# Recognition of a flavodoxin-like protein by a helical minibinder

The target is a flavodoxin-like domain-containing protein from Bacillota, and the sequence used here may represent a single domain of it. The binder is a 74-residue miniprotein with three helices.

Target sequence: MNNENQSAIVFFSKDGNTKIGAKRLNERLNGKIIELTEARKGNVLQAFLKMGSKLQGSPWDGIKDATDIYLMQPIWASNAVPAMNAFLKKANFQGKTVTIITFQVSPDLNGSDKVHQAIGERVKNKQGIVKATYALIGGGIGECAGEEKINPQIDGIVI

Starting binder: MIYDFDVSEDLTDEEKQAYAQRIDEAYDADPDGKYEESIAALNRRLMEILAKKLGLPVEAVEESMAYKAMQYEN

The site on the target has a varied chemistry. A helical stretch carries the hydrophobic L45, F48 and L49 alongside the polar Q46, and its flanking loops add M51 and the basic R40 and K50. Other target loops contribute K14, D15, I75 to S78, V105, L109 and I141.

All structures and outcomes described here are computed predictions, not laboratory measurements. Each trial mutates the best design so far, called the incumbent, and is compared with it. The starting binder has no reliably predicted position on the target.

## 1. E to L at position 73

Changing E to L at position 73, in the binder's C-terminal tail, leaves the ranking about the same. A hydrophobic side chain replaces an acidic one, but neither version settles into a dependable pose, so there are no contacts to compare. The starting design remains the incumbent.

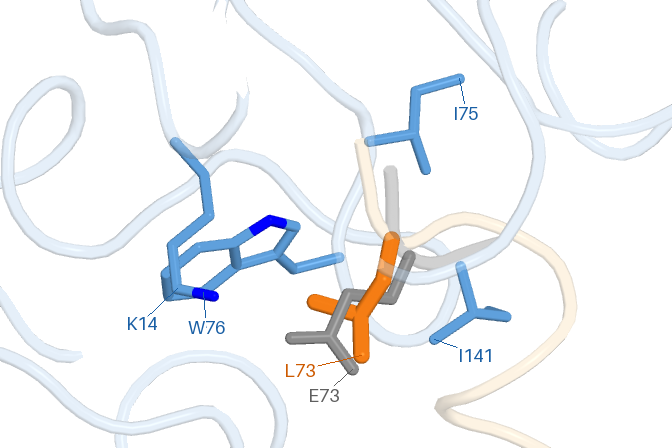
E to L at position 73, with the old side chain in gray, the new one in orange and target residues K14, I75, W76 and I141 in blue. Here and below, any dashes link polar atoms that lie close in one sampled model; the text goes by what most predictions agree on, which may be fewer bonds.

## 2. Y to R at position 19

The mutation Y to R at position 19, in binder helix 1, underperforms in silico. It exchanges an aromatic ring for a flexible, positively charged side chain. The binder's placement is uncertain both before and after, so no particular contact can be blamed. The mutation is dropped.

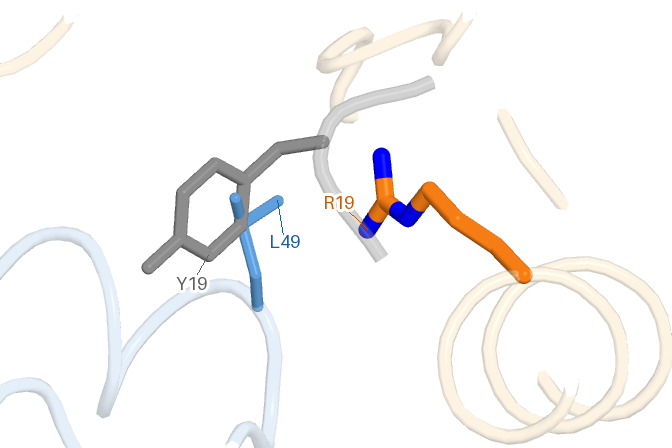
Y to R at position 19 near target L49, with the old binder overlaid on the new pose.

## 3. Y to F at position 19 and K to E at position 34

Y to F at position 19, combined with K to E at position 34 in the loop after helix 1, is favored by the calculation. The binder now takes up a defined position, with its F19 resting against target L49. Binder E34 makes no lasting contact with the target.

Phenylalanine keeps the ring of tyrosine and sheds the hydroxyl. A preference for nonpolar character beside a leucine would fit both this result and the poorer one with arginine. However, the charge reversal at position 34 comes in the same step, so neither mutation can take sole credit. Both are carried forward.

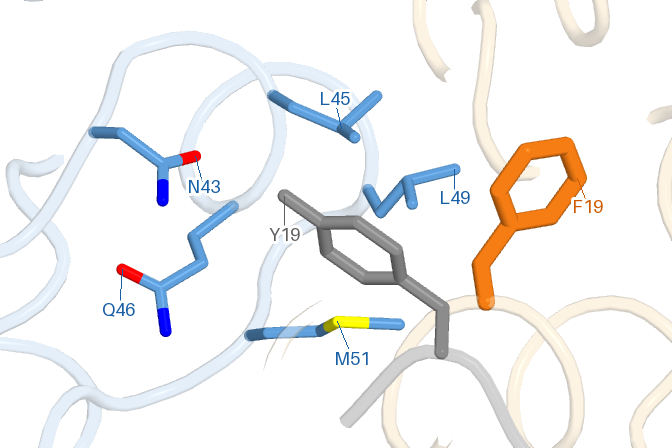
Y to F at position 19, with target residues N43, L45, Q46, L49 and M51.

## 4. M to D at position 70 and Q to K at position 71

With M to D at position 70 and Q to K at position 71, both in helix 3, the design ranks about level with the incumbent. Binder M70 lies against target I141, whereas the shorter, charged D70 only grazes I141 and V105. Binder Q71 leans on target L109; K71 instead forms a salt bridge with target D108 and a backbone hydrogen bond with target S106. Elsewhere, binder L46 meets target L45 and binder N74 meets target Q104.

The new contacts may simply offset the lost packing. Neither mutation is kept.

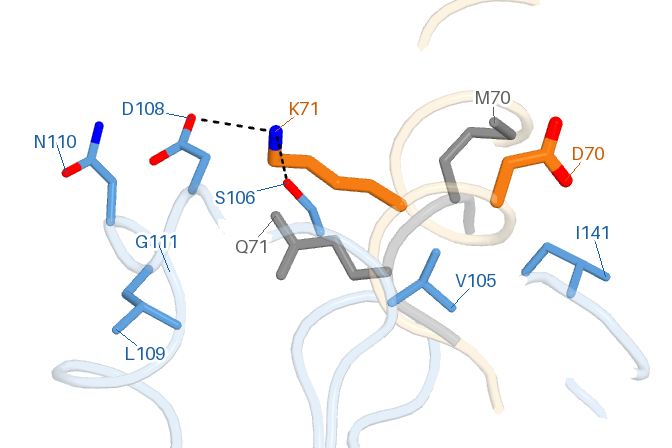
M to D at position 70 and Q to K at position 71, with target residues including V105, S106, D108, L109 and I141.

## 5. Y to D at position 35 and M to L at position 70

The calculation is essentially indifferent to Y to D at position 35, in a loop, paired with M to L at position 70. Binder Y35 only brushes target K41, so little is surrendered when D35 makes no steady contact. Binder L70 takes over the packing against target I141, as suits an exchange between nonpolar residues of similar size. Binder L42 also loses touch with target L45. The incumbent stands.

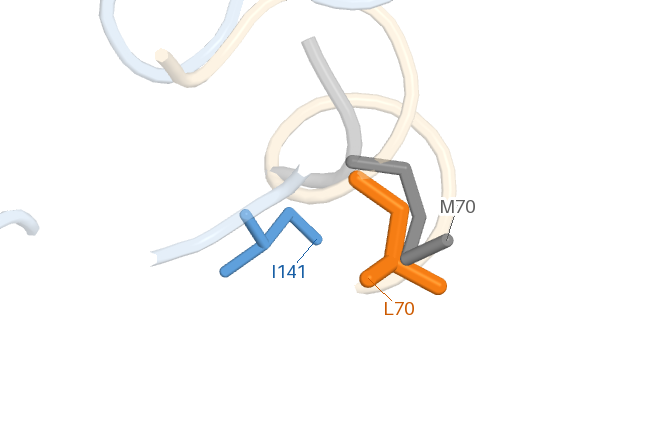
M to L at position 70, beside target I141.

## 6. K to I at position 16 and L to F at position 46

K to I at position 16 in helix 1, together with L to F at position 46 in helix 2, ranks far worse. In the incumbent, binder K16 skims target L49 and M51, and binder L46 sits against L49. The variant no longer has a reliable pose.

Although both new side chains are hydrophobic, a rigid ring or a β-branched isoleucine may fit poorly in the space around target L49. Their effects cannot be separated, and both are discarded.

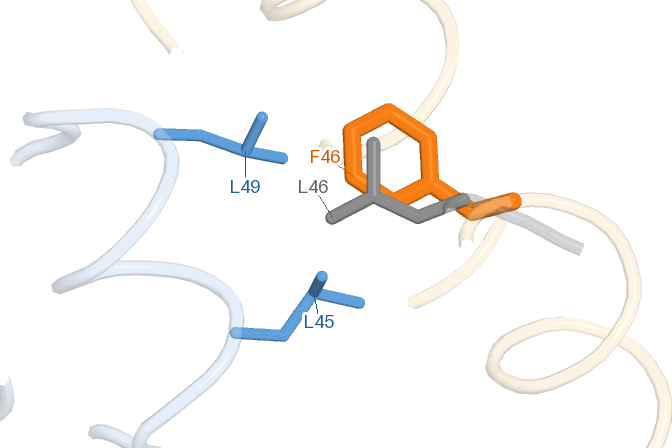
L to F at position 46 near target L45 and L49, with the variant overlaid on the earlier design's pose.

## 7. I to Q at position 23 and N to E at position 74

The pairing of I to Q at position 23, in helix 1, with N to E at position 74, the C-terminus, is strongly disfavored by the calculation. Binder I23 nestles against target L45 and Q46, while binder N74 lightly touches the target around K14, D15, N17 and G139 to E143. After mutation, the binder cannot be placed with confidence.

Glutamine brings a polar amide to a partly hydrophobic contact, and glutamate adds negative charge near the target's acidic D15 and E143. Either could be responsible, and neither is retained.

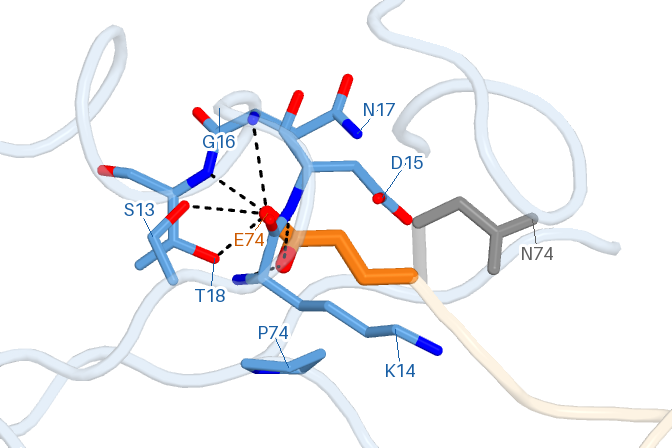
N to E at position 74, with target residues S13 to T18 and P74.

## 8. V to W at position 7 and S to W at position 8

On changing V to W at position 7 and S to W at position 8, the modelled interaction gets much weaker. Both lie in the binder's N-terminal loop, where V7 contacts target F48 and S8 contacts target L49 and K50. With the tryptophans, the defined pose disappears. Small side chains plausibly let this loop approach the target closely, in a way that adjacent indole rings would obstruct. The incumbent is unchanged.

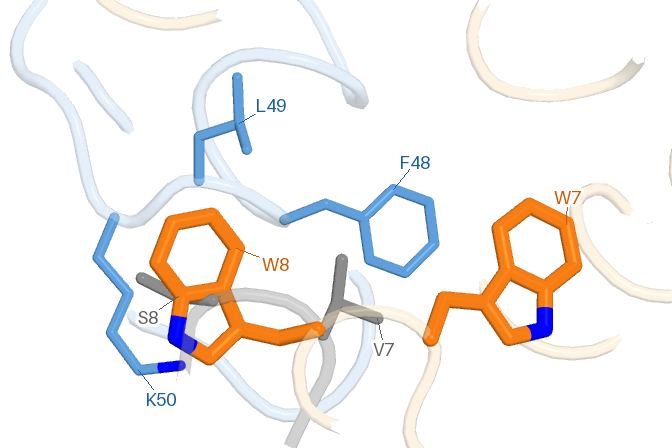
V to W at position 7 and S to W at position 8, with target F48, L49 and K50.

## 9. Y to L at position 27

Y to L at position 27, near the end of helix 1, outperforms the incumbent in silico. Binder Y27 lies along target R40; L27 keeps that contact and also reaches target Q46. The surrounding interface shifts as well. Binder D28 meets target R40 and binder N43 meets target L45, while binder F19 and L46 leave target L49 and binder L42 leaves L45.

The smaller side chain may let helix 1 seat more comfortably near target R40. As the only mutation in this trial, L27 earns the credit and joins the incumbent.

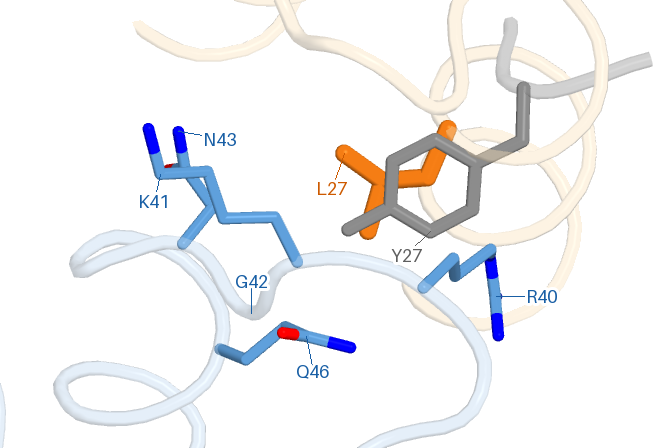
Y to L at position 27, with target residues R40 to N43 and Q46.

## 10. N to K at position 43

N to K at position 43, in binder helix 2, makes no appreciable difference to the ranking. Like the asparagine, the lysine rests on target L45, a contact its methylene groups can readily supply. Elsewhere, binder L27 loses its packing with target Q46, and binder D28 with target R40. The mutation is not adopted in this trial.

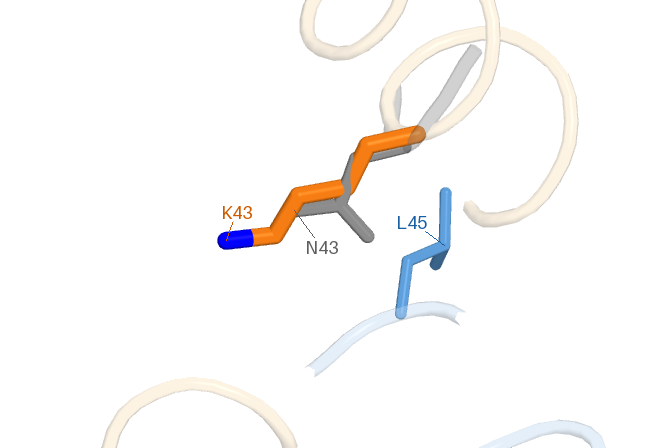
N to K at binder position 43, beside target L45.

## 11. D to S at position 10

With D to S at position 10, in the N-terminal loop, the modelled interaction gets stronger. Neither residue holds a steady contact with the target, so the effect appears to be indirect. Binder S8 gains a backbone-to-backbone hydrogen bond with target F48 and gives up a hydrogen bond to target K50. Binder Q71 and Y72 gain packing with target L109 and V44, respectively. Binder D24 loses its salt bridge to target R40, and binder L27 eases away from target Q46.

Serine may allow the loop to align its backbone better with the target. S10 is carried forward.

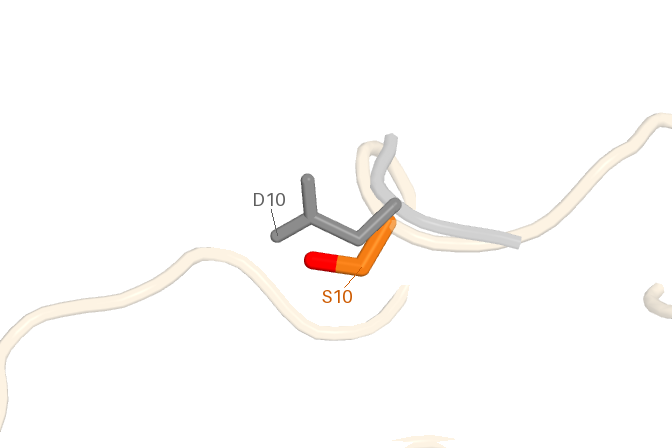
D to S at position 10, with no target residue near enough to be drawn.

## 12. L to Q at position 27

A variant with L to Q at position 27 ranks on a par with the incumbent. By this stage, binder L27 makes only glancing contact with target R40, K41 and Q46. Q27 lies against R40 and hydrogen-bonds to the backbone of K41. Binder F19 and I39 pick up contacts with target L49 and L45, respectively, while binder A69 and N74 lose theirs with target F48 and D15.

Since a polar residue serves about as well as leucine, the earlier gain here probably owes more to removing the bulky ring than to hydrophobicity. L27 stays.

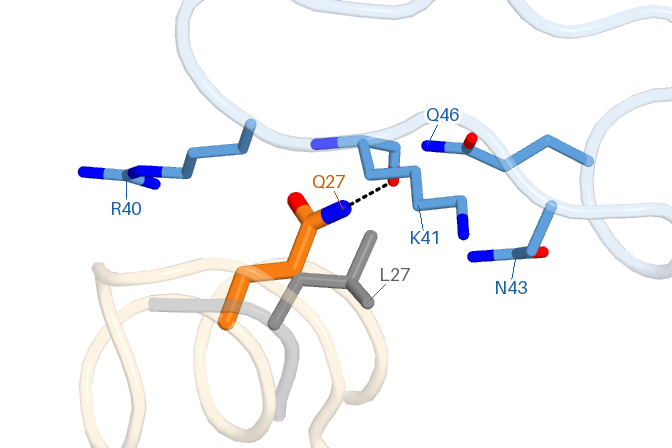
L to Q at position 27, with target R40, K41, N43 and Q46.

## 13. N to K at position 43 and M to Q at position 47

N to K at position 43 and M to Q at position 47, both in helix 2, together rank better. Binder N43 now scarcely reaches target L45, whereas the longer K43 packs against it. Neither M47 nor Q47 engages the target steadily. The salt bridge from binder D24 to target R40 returns, and a backbone hydrogen bond from binder N74 to target K14 is lost.

K43 alone makes no difference in trial 10, but that design lacks S10. The gain could therefore reflect Q47, the changed background or a combination. Both mutations enter the incumbent.

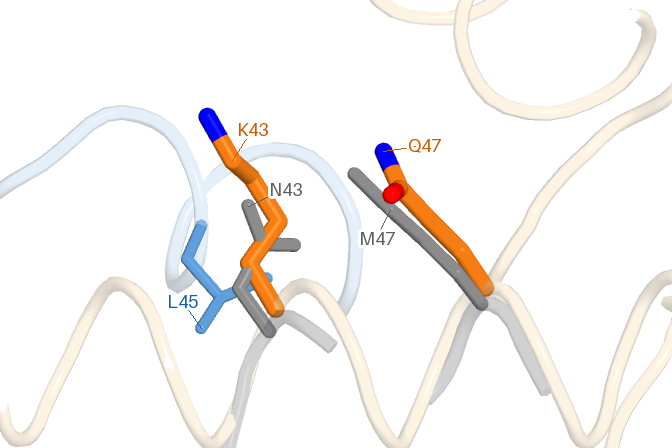
N to K at position 43 and M to Q at position 47, with target L45.

## 14. A to W at position 20 and I to S at position 23

A to W at position 20 with I to S at position 23, a turn apart on helix 1, underperforms by a wide margin in silico. Binder A20 touches target M51, and binder I23 spans target L45 and M51. W20 spreads over target Q46, M51, G52 and S53, while S23 trades the hydrophobic packing for a hydrogen bond to target N43. Binder S8 gains a hydrogen bond to the backbone of target L49, but binder E9 loses its salt bridge to target K50 and binder K43 leaves target L45.

Uncovering target L45 may cost more than the new contacts repay, though the tryptophan's bulk could also be at fault. Both mutations are rejected.

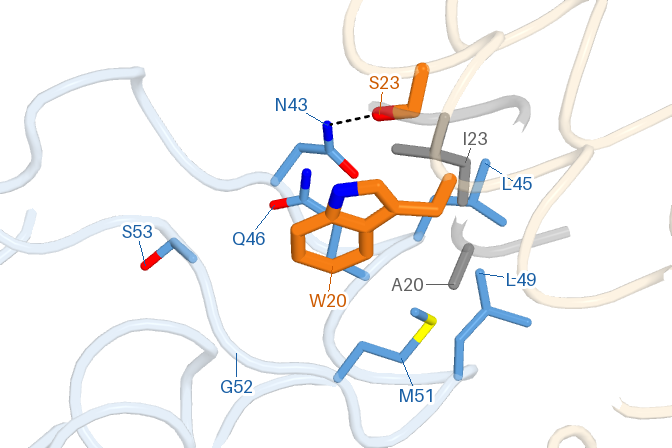
A to W at position 20 and I to S at position 23, with target residues including N43, L45, Q46 and M51.

## 15. M to V at position 65 and E to M at position 73

M to V at position 65 in helix 3, joined by E to M at position 73 in the tail, is heavily disfavored by the calculation. Binder V65 still contacts target F48, and M73 keeps the backbone hydrogen bond that E73 makes with target I75. The contacts thus do not explain the result. Valine's low helix propensity and the loss of the glutamate's charge are both possible causes. The incumbent keeps M65 and E73.

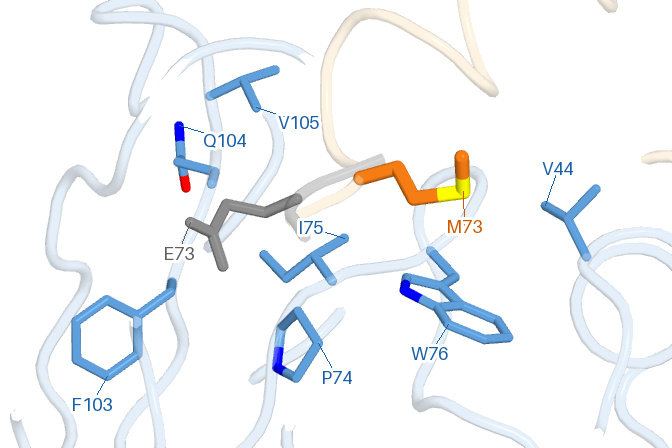
E to M at position 73, with target residues including V44, I75, W76 and V105.

## 16. I to Y at position 23

I to Y at position 23, made on its own, ranks far worse. Where binder I23 covers target L45 and M51, Y23 contacts target N43, Q46 and M51 and hydrogen-bonds to Q46. The packing on L45 is gone.

This trial isolates position 23. It suggests that a compact aliphatic group against target L45 is worth more than an added hydrogen bond, a reading that also fits the paired trials with glutamine and serine. I23 is retained.

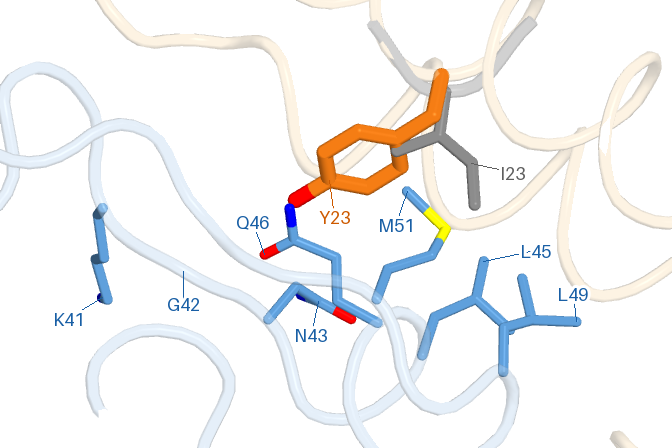
I to Y at position 23, with target residues including N43, L45, Q46 and M51.

## The resulting design

The best design is the incumbent from trial 13. It carries D to S at position 10, Y to F at position 19, Y to L at position 27, K to E at position 34, N to K at position 43 and M to Q at position 47. It ranks far better than the start, and its interface is predicted with confidence.

Final binder: MIYDFDVSESLTDEEKQAFAQRIDEALDADPDGEYEESIAALKRRLQEILAKKLGLPVEAVEESMAYKAMQYEN

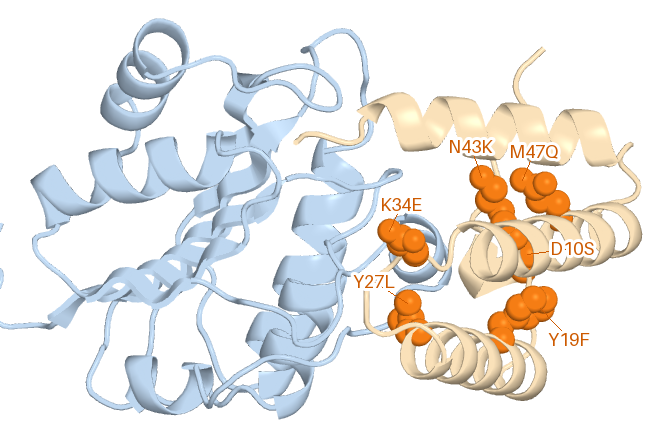
The whole final complex, with the target in pale blue, the binder in pale orange and the side chains that differ from the start as orange spheres.

## What this target asks of a binder

The predictions favor well-fitted nonpolar cover for target L45, F48 and M51. The clearest preference is for isoleucine at binder position 23, against L45 and M51, with the small A20 and the long chain of K43 alongside. Binder V7, M65 and K68 gather around target F48, and binder Q71 rests on target L109.

Around this core, the modelled interface pairs acids with the target's basic residues: binder D6 and E9 with K50, and binder D24 and D28 with R40. None of these acids is tested by mutation. Backbone hydrogen bonds fasten both ends of the binder, linking its S8, E73 and N74 to target F48, I75 and D15, respectively. The calculation also prefers serine to aspartate at binder position 10, and leucine to tyrosine at position 27, where glutamine does about as well as leucine.

The predictions argue against polar or aromatic replacements for binder I23 and against arginine at position 19. They also disfavor, as pairs, tryptophans at positions 7 and 8, isoleucine at 16 with phenylalanine at 46, and valine at 65 with methionine at 73. Overall, they favor a binder that preserves its close hydrophobic fit over one that trades it for bulk or extra hydrogen bonds.